# Side-chain replacements in a minibinder for an Ig-like domain

The target, an Ig-like domain-containing protein from Nonomuraea (possibly one domain of it): MVGWCIAVLGAAMLAAPSTQAAGGYICVTGEFSQGRVSAENCAGNGLRDVTVIIWYGDAGTYTCRNATFYPLASHLEATGCAV

The starting binder, 94 residues long: GEEEEEEELEEAQMGFVLNSKAFRKFLRKKGPKNPEERLDGLAEIHEKIVEKLEELAAENPEERENVEKMMRMAYRMYERMKEVIYEYFEEENQ

A model of the two together, with the target as the first chain:
Amino acid sequence: MVGWCIAVLGAAMLAAPSTQAAGGYICVTGEFSQGRVSAENCAGNGLRDVTVIIWYGDAGTYTCRNATFYPLASHLEATGCAV
Amino acid sequence: GEEEEEEELEEAQMGFVLNSKAFRKFLRKKGPKNPEERLDGLAEIHEKIVEKLEELAAENPEERENVEKMMRMAYRMYERMKEVIYEYFEEENQ
């Protein structure tokens, strides 16, 4: 039984970072343009298929296929994003 | 500074540190100059985020633990932003 509920959740395959590792970020500010999110003051985890919630700027909830989190800067760059 | 050990330890364990310089830059460029309006808007956004997270948990019960973590993070962000807003407007008031 690979991927109990949603196999695309990589953490489920590895029992990894969080329960089911759905992955998500909340960011204080961010901008959305051309399927990409560039956001600041973020906290969260996840590399693929993440939910991104932005407080200010292009505020809203996004689903992004890829995310790169820079923890020292608390900066998120995500791609493949849709509202 | 480790003046309040228990409280600071809990916040450090959650791993969120607000970059206040970046947030102050945002405050200067955008939005109201009235601190009451700024704080009211922040509270409204927090409520909308909690509402969205509650909807996500209801629609995806298997992700409830992750959503609860996100709710705690949202509250921590709210508290940190509130502190910076107070500091920012105190400086403007001289």

The binder's four helices meet a site made mostly of strands. It includes the target's hydrophobic Ile26, Val28 and Ile53, its aromatic loop residues Trp55 and Tyr56, and the stretch from Asn41 to Ala43.

All structures and binding effects here are computed by a model, not measured. Each candidate is built on and compared with the template, the best design so far.

## Candidate 1

Binder Ile45 rests against target Trp55 and Tyr56, and binder Met70 against target Gly24 and Ile26. What does I45P+M70I do?

Prediction: Computed binding drops sharply. The binder repositions, Pro45 keeps only Trp55, and Ile70 meets target Thr51 instead. Proline may distort helix 3, though either replacement could be responsible.

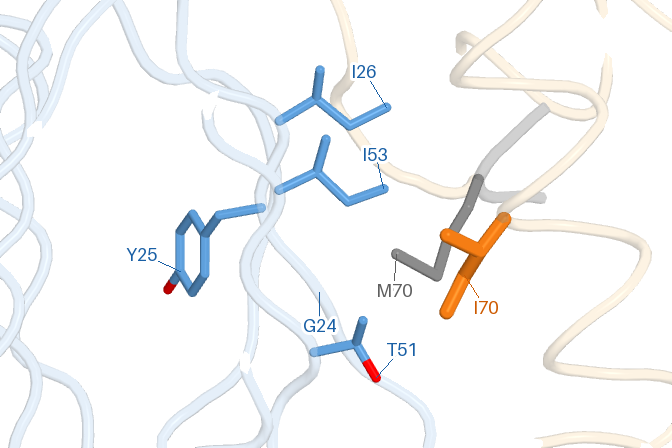
M70I near target Gly24, Ile26 and Thr51, with the old side chain gray, the new one orange and target residues blue. Dashes in these pictures mark polar contacts in a single prediction; the discussion ignores those that don't recur across predictions.

## Candidate 2

Binder Leu53 touches target Ile53, while binder Lys69 has no lasting partner. How does L53R+K69P fare?

Prediction: It is far less likely to bind, by the model, which finds no reliable placement. A charge at a hydrophobic contact and a proline within helix 4 are both plausible causes.

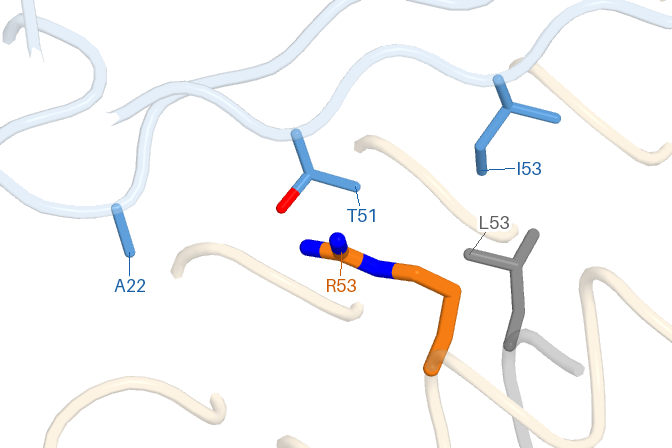
L53R near target Ala22, Thr51 and Ile53.

## Candidate 3

Binder Val17 grazes target Asn41, and binder Leu42 lies against target Trp55 and Tyr56. What follows from V17S+L42Y?

Prediction: The pair is predicted to impair binding severely, leaving the arrangement uncertain. Tyrosine may be too bulky beside those rings, but its effect is not isolated.

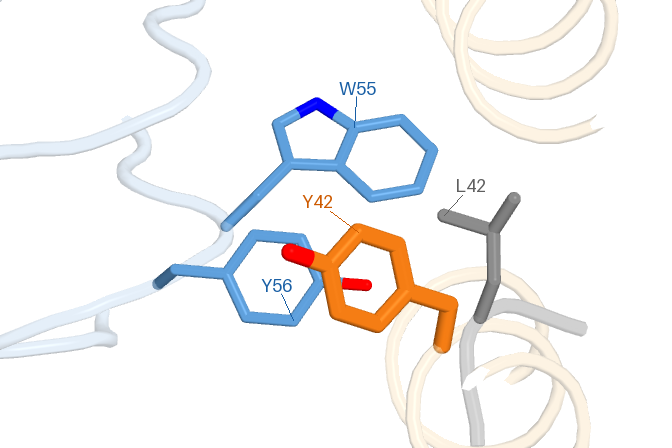
L42Y, overlaid on the template's pose, with target Trp55 and Tyr56.

## Candidate 4

Binder Phe16 covers target Cys42 and Ala43. What happens with F16N?

Prediction: Computed binding hardly changes, and the template stays. Asn16 leaves the interface, but the binder shifts, forming hydrogen bonds from Glu10 to target Asn45 and from Gln13 to the backbone of target Gly44. These may offset the lost ring.

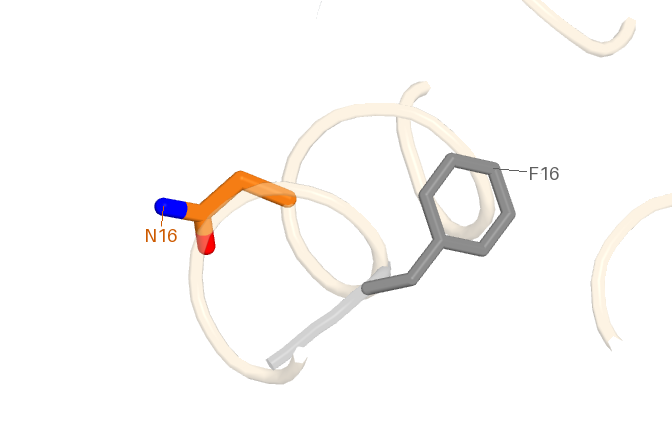
F16N, with the old binder overlaid on the new pose and no target residue close enough to draw.

## Candidate 5

Binder Ala22, in helix 2, brushes target Asn41. What is the effect of A22K?

Prediction: This candidate is predicted to bind better and becomes the template. Lys22 forms a salt bridge with target Glu40. Its long, positively charged side chain reaches a partner that alanine cannot, which probably explains the gain.

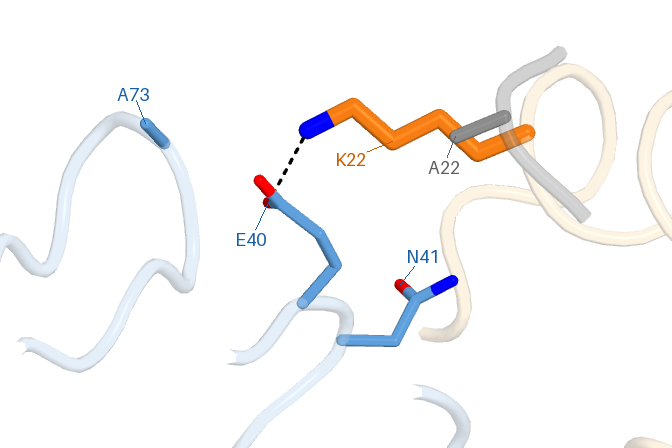
A22K near target Glu40, Asn41 and Ala73.

## Candidate 6

Binder Phe16 now contacts target Asn41, Cys42 and Ala43, and binder Phe26 contacts target Thr29 and Tyr56. How does F16W+F26H compare?

Prediction: Computed binding holds about level, so A22K alone remains the template. Trp16 loses touch with the target, while His26 retains Tyr56. Binder Gln13 again bonds to the target's Gly44 backbone, perhaps compensating.

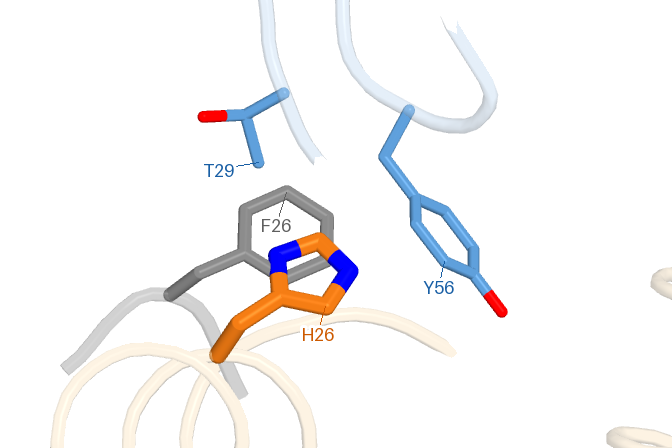
F26H beside target Thr29 and Tyr56.

## Candidate 7

Binder Leu42 meets target Trp55 and Tyr56, and binder Met70 meets target Gly24 and Ile26. What does L42I+M70Y bring?

Prediction: Computed binding falls steeply. Ile42 loses Tyr56, and Tyr70 gives up Ile26, touching target Trp4 and hydrogen-bonding to the Gly24 backbone. The binder moves, and its Met77 loses Trp55. Flexible methionine may fit position 70 better than branched or aromatic residues, though neither is tested alone.

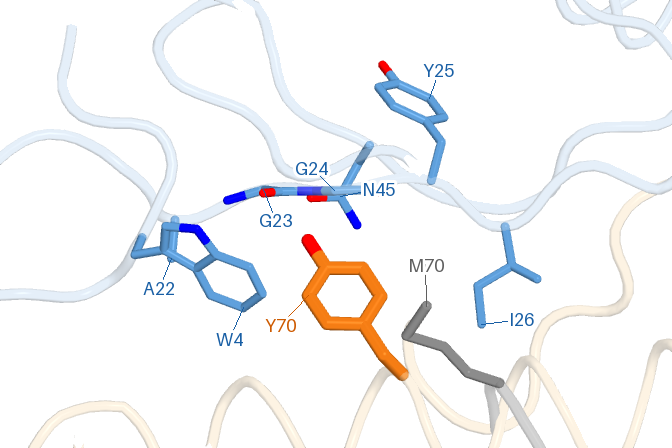
M70Y near target Trp4, Gly24 and Ile26.

## Candidate 8

Binder Phe23 contacts target Val28 and Tyr56, and binder Met81 contacts target Val28 and Trp55. What comes of F23L+M81K?

Prediction: The candidate is predicted to bind much worse, with no dependable docking. Burying lysine's charge in this hydrophobic patch is a likely cost, although Leu23 may contribute.

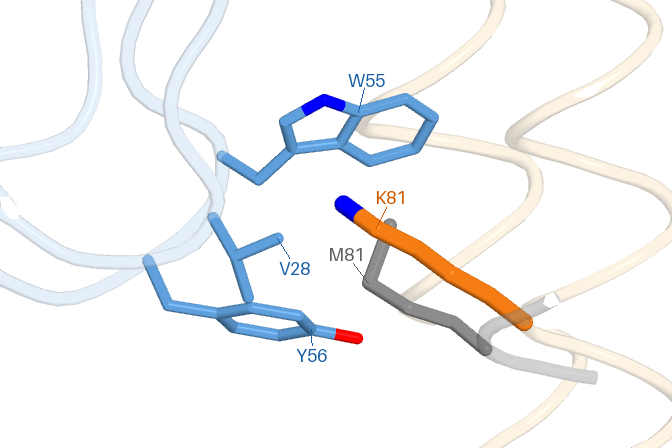
M81K, overlaid on the template's pose, with target Val28, Trp55 and Tyr56.

## Candidate 9

Binder Glu10 has no consistent target partner, and binder Tyr78 only skims target Trp55. What does E10M+Y78H do?

Prediction: Computed binding goes up, and both replacements join Lys22 in the template. The binder resettles with Met10 against target Tyr25, Ile26, Ala43 and Gly44, and His78 against Trp55. Binder Gln13 bonds to the Gly44 backbone, while Phe16 leaves Asn41 and Ala43. Added nonpolar and ring contact plausibly helps, but the credit cannot be divided.

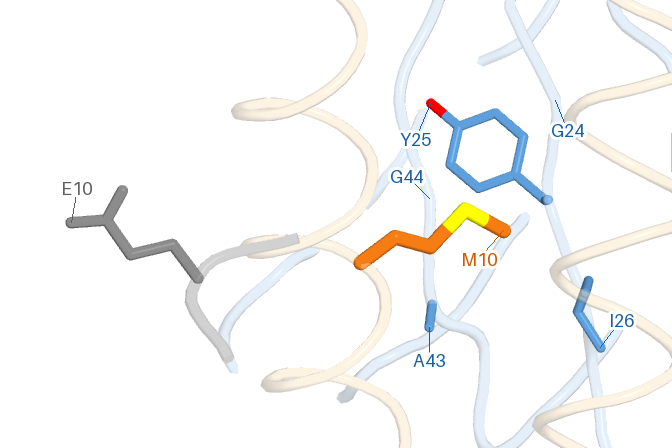
E10M near target Tyr25, Ile26, Ala43 and Gly44, with the old binder overlaid on the new pose.

## Candidate 10

Neither Arg38 nor Glu92 of the binder regularly touches the target. How does R38I+E92L fare?

Prediction: It is about as likely to bind, by the model, and the template stays. Ile38 just reaches target Tyr56 and Leu92 finds no partner, so the added hydrophobic surface seems largely unused.

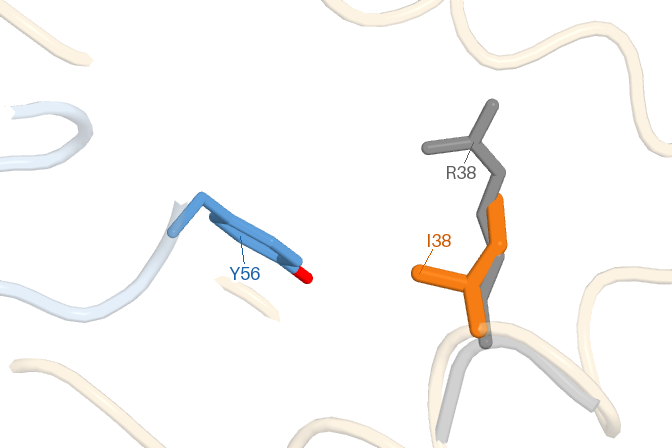
R38I beside target Tyr56.

## Candidate 11

Binder Arg38 again starts without a stable contact. What about R38I alone?

Prediction: Computed binding is essentially unchanged, and Arg38 is kept. Ile38's glancing contact with target Tyr56 is apparently too small to matter.

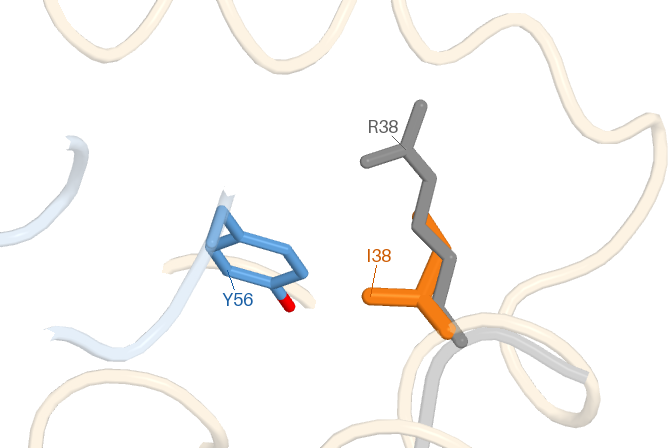
R38I alone, with target Tyr56.

## Candidate 12

Binder Gly41, in helix 3, does not engage the target. What follows from G41K?

Prediction: The replacement is predicted to leave binding much the same and is not kept. Lys41 finds no partner, suggesting that a new charge needs a counterpart within reach.

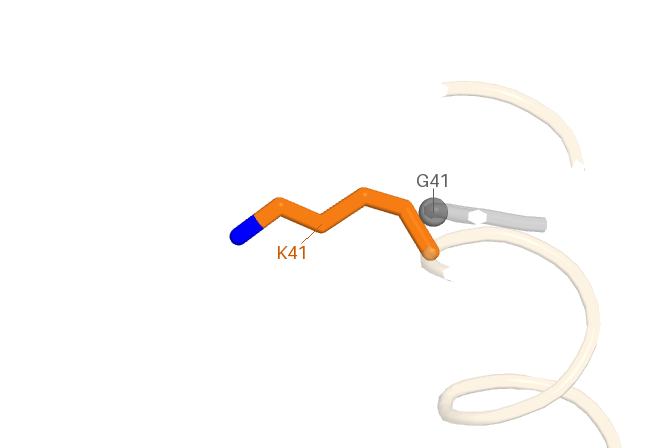
G41K, with no target residue close enough to draw.

## Candidate 13

Binder His46 lies against target Trp55. What is the effect of H46F?

Prediction: Computed binding stays about where it was, and the template stands. Phe46 also meets Trp55, so either ring seems adequate here.

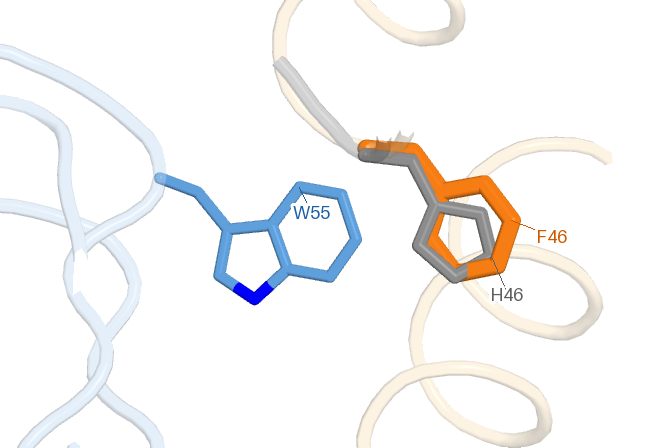
H46F beside target Trp55.

## Candidate 14

Binder Leu42 contacts target Trp55 and Tyr56, while binder Met73 grazes target Ile26. How does L42S+M73Q compare?

Prediction: It is predicted to bind far worse. Ser42 scarcely reaches the rings, and Gln73 remains marginal at Ile26. Lost hydrophobic coverage may contribute, but the replacements are not separated.

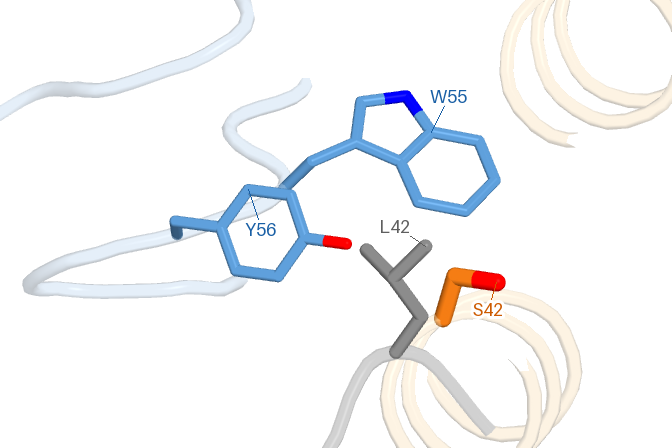
L42S beside target Trp55 and Tyr56.

## Candidate 15

Binder Leu42 sits by target Trp55 and Tyr56, and binder Met77 spans target Ile26 and Trp55. What does L42S+M77F do?

Prediction: Computed binding is roughly unchanged, so the template stays. Ser42 again makes little contact, but Phe77 adds target Val28 to Ile26 and Trp55. The larger ring may make up for serine; alternatively, M73Q may have caused most of the previous loss.

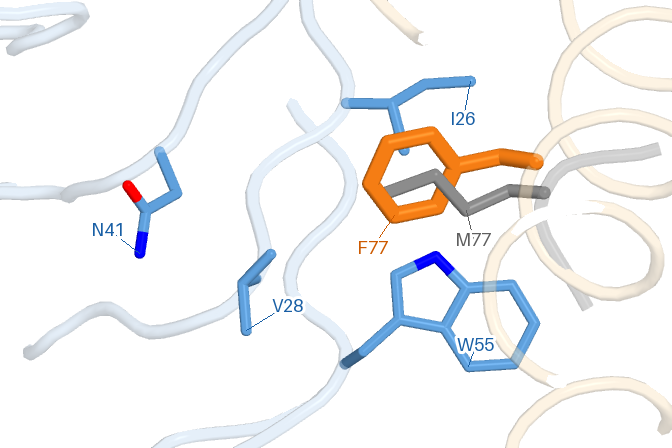
M77F among target Ile26, Val28 and Trp55.

## Candidate 16

Binder Phe16 now only brushes target Ser74, and binder Phe23 touches target Val28. What happens with F16N+F23H?

Prediction: The pair is predicted to make little difference and is not adopted. Asn16 makes no lasting contact, and His23 preserves the one with Val28. Phe16 again looks dispensable, while position 23 appears to accept a more polar ring.

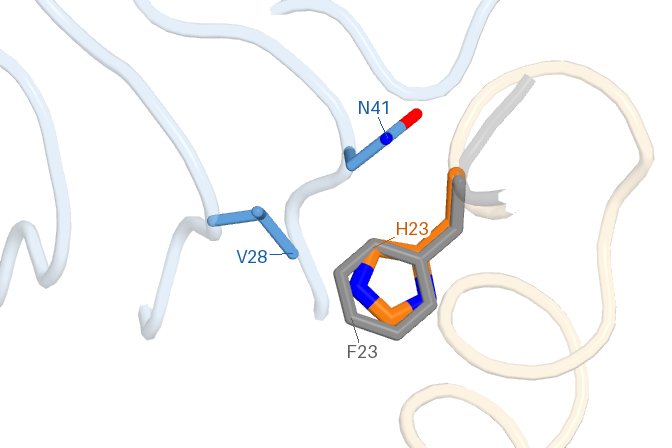
F23H near target Val28 and Asn41.

## Candidate 17

Binder Leu53 now touches target Thr61, and binder Met77 touches target Ile26 and Trp55. What comes of L53V+M77S?

Prediction: Computed binding goes down substantially. Both positions keep their partners, and Ser77 even hydrogen-bonds to Trp55, so the contacts alone do not explain it. The smaller side chains may fill the interface or the binder's core less well.

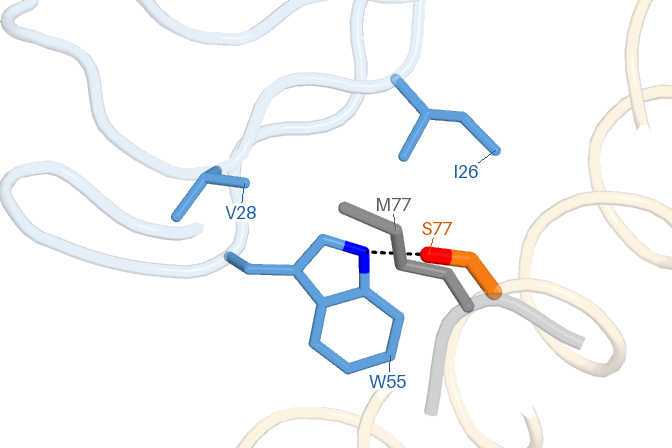
M77S among target Ile26, Val28 and Trp55.

## Candidate 18

Binder Ile49 sits against target Ile53 and Trp55. How does I49Y fare?

Prediction: This replacement is predicted to impair binding greatly. Tyr49 reaches target Ile26, Thr51 and Thr61, among others, and hydrogen-bonds to the Tyr25 backbone, but leaves Trp55. The binder is displaced: its Met10 loses Ile26, and its Lys52 loses a hydrogen bond to the backbone of target Val83. The ring is probably too large for the original fit.

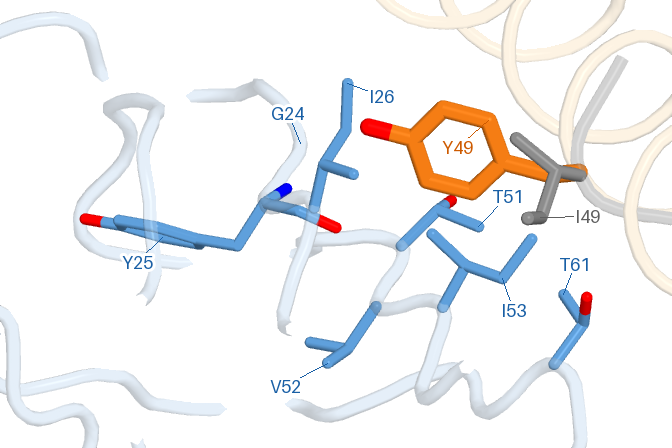
I49Y near target Tyr25, Ile26 and Ile53, with the old binder overlaid on the new pose.

## Candidate 19

Binder Glu3, near the N-terminus, has no regular target contact. What does E3L bring?

Prediction: Computed binding barely moves, and the template stays. Leu3 is likewise unengaged, probably lying outside the interface.

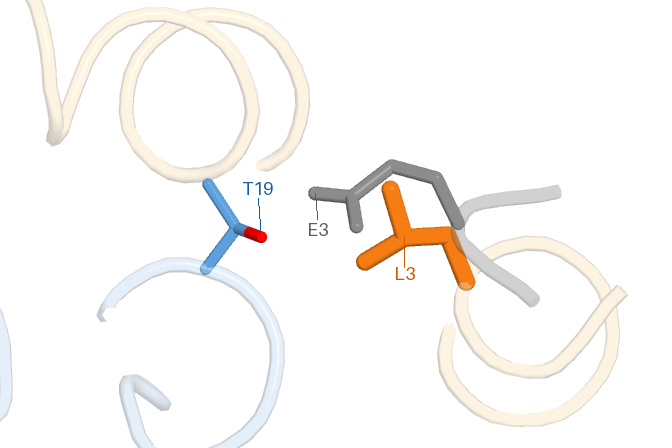
E3L with target Thr19.

## What the target wants

The best design is candidate 9, carrying E10M+A22K+Y78H. It is predicted to bind far better than the starting binder, with a confidently modelled interface.

Its sequence: GEEEEEEELMEAQMGFVLNSKKFRKFLRKKGPKNPEERLDGLAEIHEKIVEKLEELAAENPEERENVEKMMRMAYRMHERMKEVIYEYFEEENQ

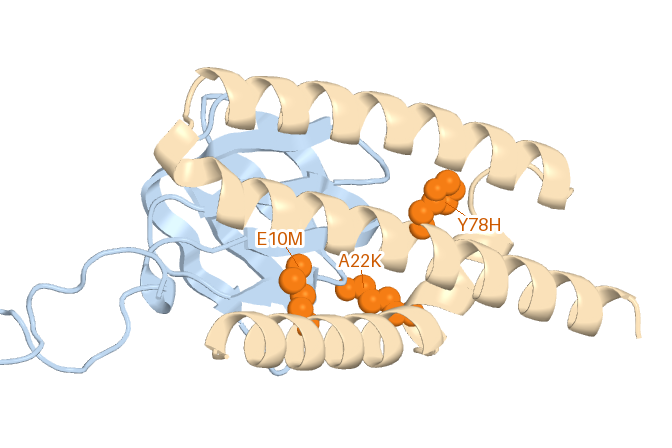
The whole final complex, with the target pale blue, the binder pale orange and side chains that differ from the start as orange spheres.

The predictions favor close hydrophobic coverage of target Trp55, Ile53 and Ile26. Binder Leu42, Ile45, Ile49, Met77 and Met81 surround Trp55, joined by rings at positions 46 and 78, while Met70 bridges Ile26 and Ile53. Position 49 favors isoleucine over tyrosine, whereas position 77 appears to have room for phenylalanine. Binder positions 23 and 26 meet target Val28 and Tyr56, respectively, and seem to accept phenylalanine or histidine.

Around this core, the predictions favor a positive charge at binder position 22, facing target Glu40. They also favor Met10 near target Tyr25 and Ala43, tested only together with His78. Binder Gln13, Lys52 and Asn66 supply hydrogen bonds to the target backbone.

The model argues against excess bulk at position 49 and, from paired replacements only, against helix prolines, charges at hydrophobic contacts and shrinking positions 53 and 77 together. The replacements tried at binder positions 3, 16, 38, 41 and 92 bring no predicted gain, and extra contacts appear to offer little if they disturb the central fit.